Designing a minibinder against a Bacteriovorax fimbrial protein

Target, a fimbrial protein from Bacteriovorax: MKKLLAGATILLMTTSSFAATTGTLLLQGLVAQKISVFVTSQAIASTLDLSTSQTDLVVATMNEKSNSKSGYKMTISSANLSKLKRTDGLEILSYTMKYNGSAVALSSAAGSTITNSSASSVNVNRNVSISYTGISAELMVEGTYADTVTFTIAAN

Starting binder: DPNEFNEAEKIAYFNLFSSLQKKAQTGDPEAKARYRRFLSIARTMPLSELKARLEEFVEEFSQ

This is the structural model for those sequences.
Amino acid sequence: MKKLLAGATILLMTTSSFAATTGTLLLQGLVAQKISVFVTSQAIASTLDLSTSQTDLVVATMNEKSNSKSGYKMTISSANLSKLKRTDGLEILSYTMKYNGSAVALSSAAGSTITNSSASSVNVNRNVSISYTGISAELMVEGTYADTVTFTIAAN
Amino acid sequence: DPNEFNEAEKIAYFNLFSSLQKKAQTGDPEAKARYRRFLSIARTMPLSELKARLEEFVEEFSQ
């Protein structure tokens, strides 16, 4: 008759921890991207005298804000392709536009894009101006002549 | 939409209108008369008909 005696040995494993002589603290914060445009119309923009020629008539001020590190772009387009159109008809008067003193092409629906590649923080006001050759009222149909210009800002 | 210009029609119409208007702004009596004839068409013709005949008017009025 064989009796097997099994001895159980309990192994206690201890792990050593090291106390560091230095510690680190990560401090972190987010600055979100902020980009905007705001239109301030001049009173003259809604009361244009179409019988009198105008050259670089200021009609609005645009406020541009950006903290984009890649810069931003401004797209300028018009509903009537740089034409003041009679609301109830098809009669027009052509005008040209400058933005910040530079000509902008509005002759297609895509409009014109102005790129700012600077990584700077921006908060500026820029003038919107128009030019047109006046036309005698005898060569026009009575009514309201209008165009809608759209300014779209986006990060690069 | 038969009641609106598409983009190509808008460009063609506006170019024609502006060309006639510029010539009339010089004060030339024949240019004024031609412009006034086109104004009468633009005011009175249904848009669907004007769209259909736009190439004809561009050819006729462009000289």

All structures and mutation effects here are inferred from computer predictions of the interface, and none is measured.

1. With the starting binder as the reference, what do K10L, S18E, Y35W and R36M do? In binder helix 1, K10 touches target A79 and L81, and S18 hydrogen-bonds to target S94. In helix 2, Y35 rests on target I135 and L139, and R36 forms a salt bridge with target E138. Result: Predicted binding is reduced. E18 adds a salt bridge to target K83, and W35 and M36 meet target L139. However, the E138 bridge, the L81 packing and hydrogen bonds to the target backbone at A79 and L90 disappear, probably outweighing the additions.

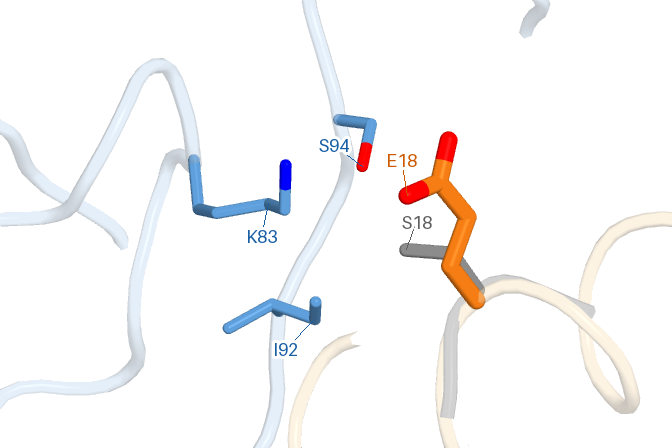
S18E beside target K83, I92 and S94, with the old side chain gray, the new one orange and target residues blue. In every panel, a dashed line is a polar contact in that particular model; a bond that most other predictions lack is treated as absent in the text.

2. How does a candidate with E7H, A24M, R36H and R43K fare? E7, in helix 1, hydrogen-bonds to the backbone of target A109, and R36 pairs with target E138. A24 and R43 only graze target L139 and E91, respectively. Result: It scores far below the reference. No reliable binding arrangement emerges, so contacts cannot explain the loss.

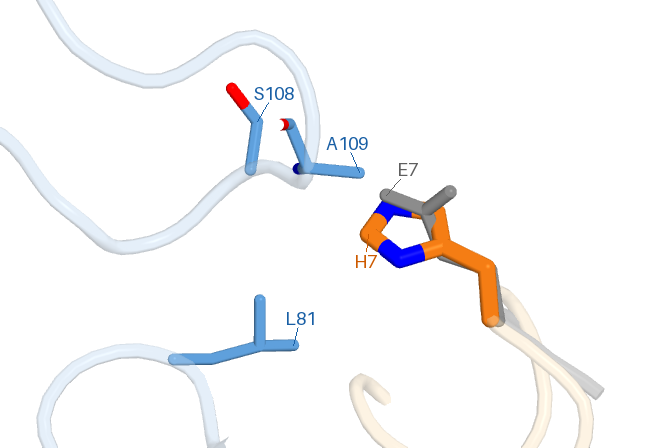
E7H near target L81, S108 and A109.

3. What follows from K10R, I11N, Q21M and A42T? K10 and I11 lie against target L81, while A42 skims target L90. Q21, in helix 1, hydrogen-bonds to the backbone of target I92 and touches I135. Result: This is a poorer predicted binder. R10 keeps lysine's contacts and M21 meets target L93 and I135, but backbone bonds to target I92 and A109 vanish, and packing on L81 thins. Methionine's inability to replace glutamine's hydrogen bond may contribute.

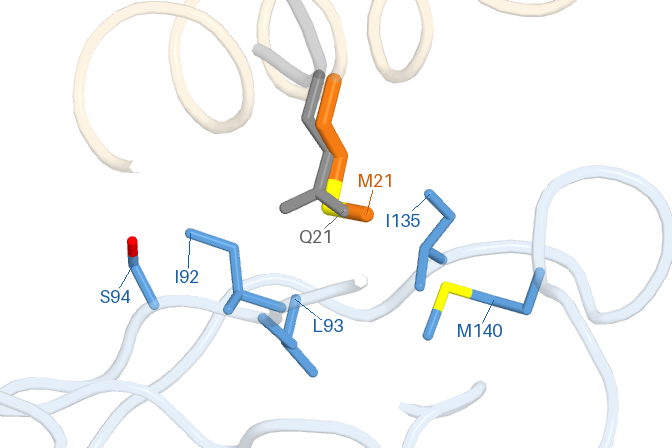
Q21M among target I92, L93 and I135.

4. What is the effect of E7N, Q25E, L39K and L47V? E7 bonds to target A109, and Q25, in helix 1, to the backbone of target T133 and G134. L39 brushes target E91 and L139, and L47, in helix 3, brushes target L90. Result: The predicted loss is large, and the binder cannot be placed with confidence. Glutamate cannot donate hydrogen bonds as glutamine does, which is one possible cause among the four mutations.

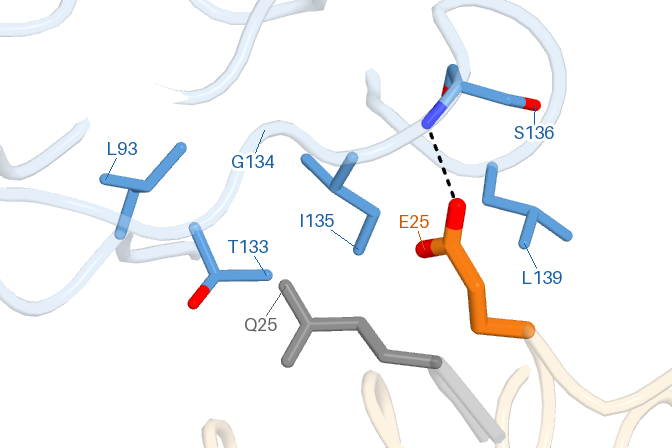
Q25E near target T133, G134 and I135.

5. What happens with F14N, F17Y, K32I and A42L? In helix 1, F14 covers target N80, L81, K83 and I92, and F17 lies on target E91 and I92. In helix 2, K32 pairs with target E138 and touches L139, while A42 skims target L90. Result: Predicted binding is improved, and this candidate becomes the reference. N14 retains target K83 and I92, Y17 and L42 keep their predecessors' contacts, and I32 meets target L139 without a salt bridge. The contacts do not explain the gain, and no single mutation can take credit.

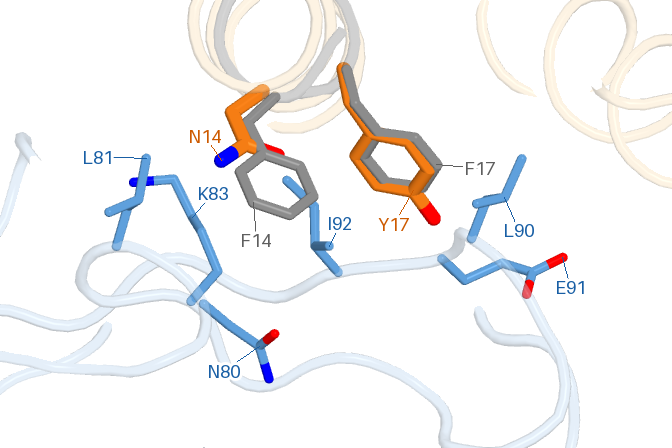
F14N and F17Y beside target L81, K83, E91 and I92.

6. How do Y13R, Y17T, Q21Y and R36L compare with the new reference? Y13, Q21 and R36 hydrogen-bond to the target backbone at L90, I92 and E138, respectively, and Y17 covers target E91 and I92. Result: Predicted binding is greatly reduced, with no dependable model of the complex. Removing two aromatic rings while replacing three hydrogen-bonding residues plausibly disrupts too much of the interface.

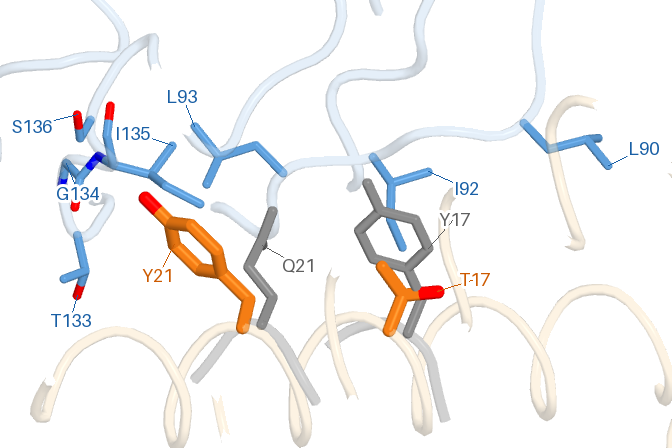
Q21Y and Y17T, laid onto the earlier design's pose, near target L90, I92 and I135.

7. What comes of K10R, S18D, Y35L and L42F? K10 touches target L81, S18 bonds to target S94, and L42 grazes target L90. Y35 contacts target I135 and L139 and hydrogen-bonds to the latter's backbone. Result: The candidate scores far below the reference. R10 and D18 preserve their contacts, but L35 hardly reaches target L139 and F42 has no stable partner. Losing the tyrosine's reach and hydrogen bond seems the likeliest cause.

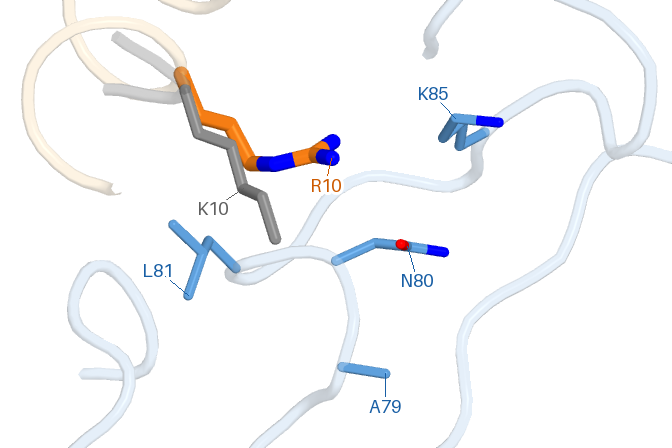
K10R near target A79, N80 and L81.

8. What does Y35F do alone? It keeps the ring that lies against target I135 and L139, removing only the hydroxyl. Result: It brings a predicted loss. F35 still touches target L139, as R36 now does, but loses the backbone hydrogen bond and the I135 contact. This suggests that the hydroxyl matters beyond the ring's hydrophobic bulk.

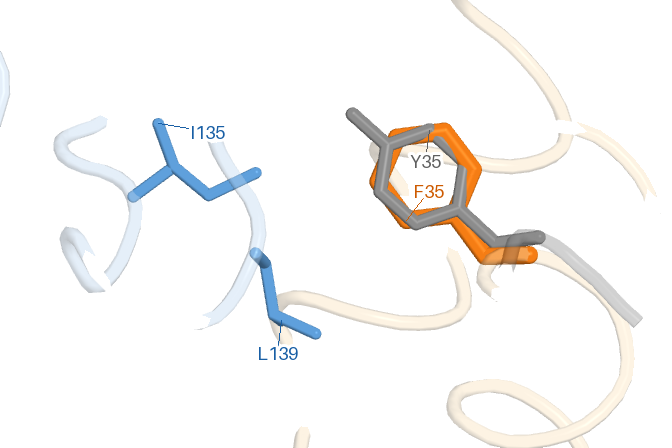
Y35F beside target I135 and L139.

9. How does R43H affect the design? R43, in helix 2, makes only glancing contact with target E91 and V141. Result: Predicted binding is essentially unchanged, and the reference keeps R43. H43 forms a hydrogen bond to target E91, but a bond at the interface's edge may offer little advantage over bonding to water.

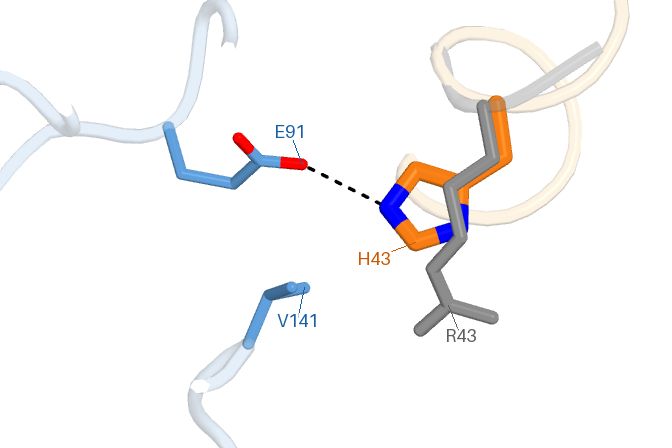
R43H beside target E91 and V141.

10. Where do E7I, Q21F, R43M and L50I leave the binder? E7 and Q21 bond to the target backbone at A109 and I92. R43 skims target E91 and V141, and L50, in helix 3, skims target L90. Result: It scores below the reference. I7 rests on target A109 and F21 on target L93, I135 and L139, but both hydrogen bonds are gone, as is Q25's bond to target T133. The added packing and a new bond from N14 to target N80 apparently fail to compensate.

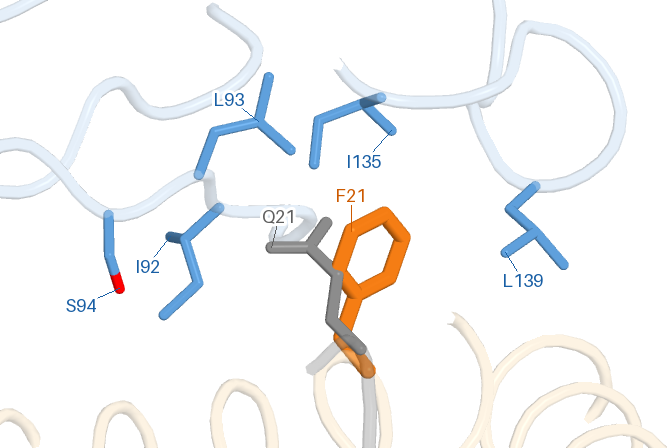
Q21F among target I92, L93, I135 and L139.

11. What do E7R, Q21S, L39I and L47Y change? E7 and Q21 bond to target A109 and I92, while L39 lightly touches target E91 and L139, and L47 target L90. Result: This is a much poorer predicted binder. R7 meets target A109 and Y47 settles against target L90, but backbone bonds to target A109, I92 and T133 are lost. S21 scarcely reaches target I135, so serine is probably too short to stand in for glutamine.

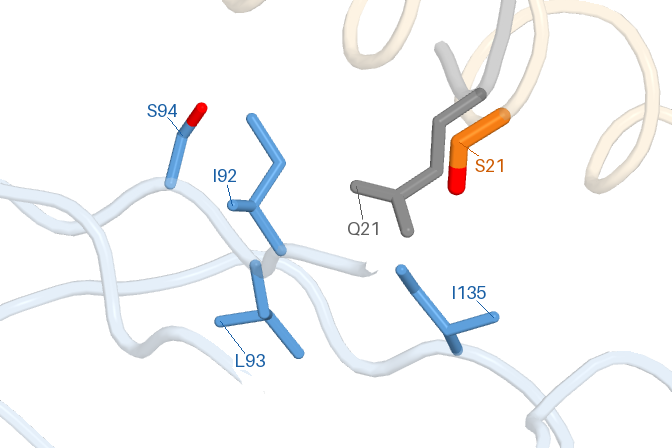
Q21S near target I92, L93 and I135.

12. How does the binder respond to E7K, N14M, R36W and R43M? E7 and R36 bond to the target backbone at A109 and E138, N14 sits on target K83 and I92, and R43 grazes target E91 and V141. Result: A large predicted loss follows, and the binder's placement is too uncertain to read contacts. Charge reversal at position 7 or the bulky ring at 36 could contribute.

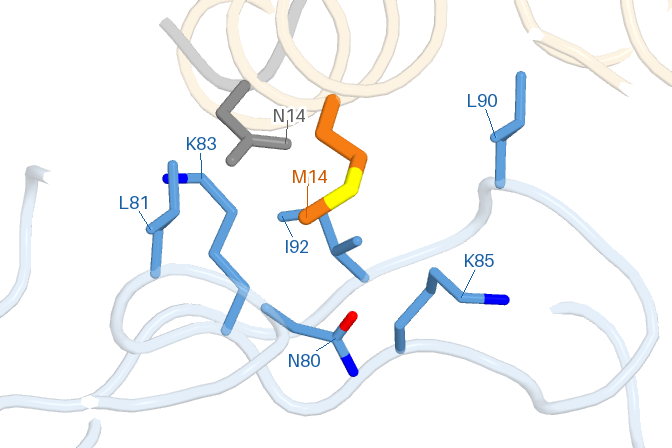
N14M near target L81, K83 and I92.

13. What about K22A alone? K22 lies in helix 1 and has no consistent contact with the target. Result: The candidate scores about level with the reference and is not carried forward. A22 also has no partner. The S18 bond to target S94 and the Y35 contact with target I135 drop away, suggesting that neither is essential.

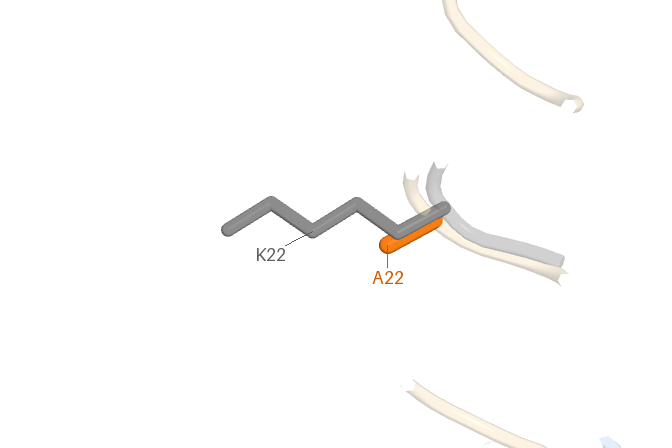
K22A, with no target residue close enough to be drawn.

14. What results from S18E, Q25K, L39F and L42S? S18 bonds to target S94, and Q25 bonds to the backbone of target T133 while touching T133 and I135. L39 brushes target E91 and L139, and L42 target L90. Result: Predicted binding is sharply reduced. E18 and K25 keep the hydrogen bonds, and F39 lies against target E91 and V141. K25 stops packing against target T133 and S42 has no steady partner, but these modest changes do not readily explain so large a loss.

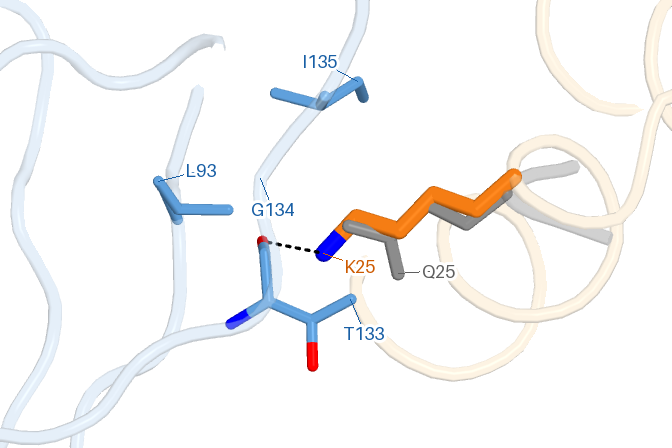
Q25K near target T133, G134 and I135.

15. What does Q25N do on its own? It shortens by one carbon the amide side chain that bonds to target T133 and rests on T133 and I135. Result: This is a better predicted binder and becomes the reference. N25 hydrogen-bonds to the backbone of target G134 and S136 and still touches I135. Elsewhere, E7 gains packing on target A109, while Y35 leaves target I135. The shorter amide probably fits this target loop better.

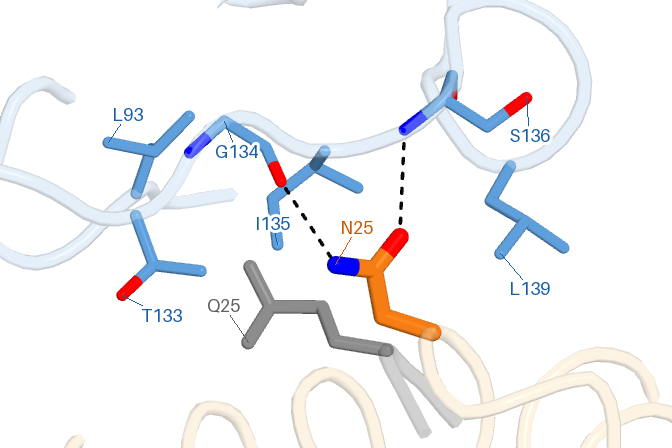
Q25N beside target T133, G134, I135 and S136.

16. How do I11K, Y13K, N14Y and L42M fare? I11 grazes target L81 and S107, and N14 sits on target K83 and I92. Y13 lies against target L90 and bonds to its backbone, while L42 only skims it. Result: The candidate scores far below the reference. Y14 keeps asparagine's partners, and M42 and Y17 meet target L90, but K13 has no stable contact. K10 also leaves target L81, and R36 loses its bond to target E138. Removing Y13 is a plausible cause, though it is not tested alone.

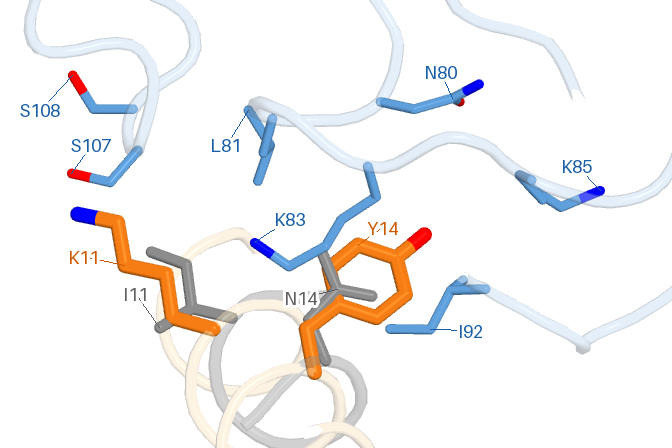
N14Y and I11K near target L81, K83, I92 and S107.

The best design is candidate 15, which carries F14N, F17Y, Q25N, K32I and A42L. It scores far above the starting binder, and its interface is predicted with confidence.

Final binder: DPNEFNEAEKIAYNNLYSSLQKKANTGDPEAIARYRRFLSILRTMPLSELKARLEEFVEEFSQ

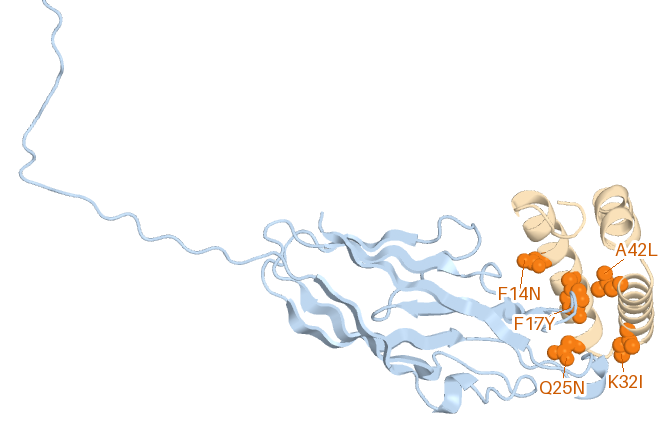
The final complex, with the target pale blue, the binder pale orange and side chains that differ from the start as orange spheres.

For this target, the predictions favor side chains that hydrogen-bond to its backbone while packing against nearby residues. In binder helix 1, these are glutamate at 7 for target A109, tyrosine at 13 for L90, glutamine at 21 for I92, and asparagine at 25 for G134 and S136. In helix 2, tyrosine at 35 bonds to target L139 and arginine at 36 to target E138. Binder K10, N14, Y17 and I32 add packing across target L81, K83, E91, I92 and L139.

The clearest preferences, each supported by a single mutation, are the short amide at binder position 25 and the hydroxyl-bearing ring at 35. The others rest on modelled contacts and grouped mutations. Positions 22 and 43 tolerate alanine and histidine, respectively, without predicted benefit. The predictions argue against trading backbone hydrogen bonds for hydrophobic bulk at 7, 21 or 36, shortening the side chain at 21, or placing a charge at 13 or 25.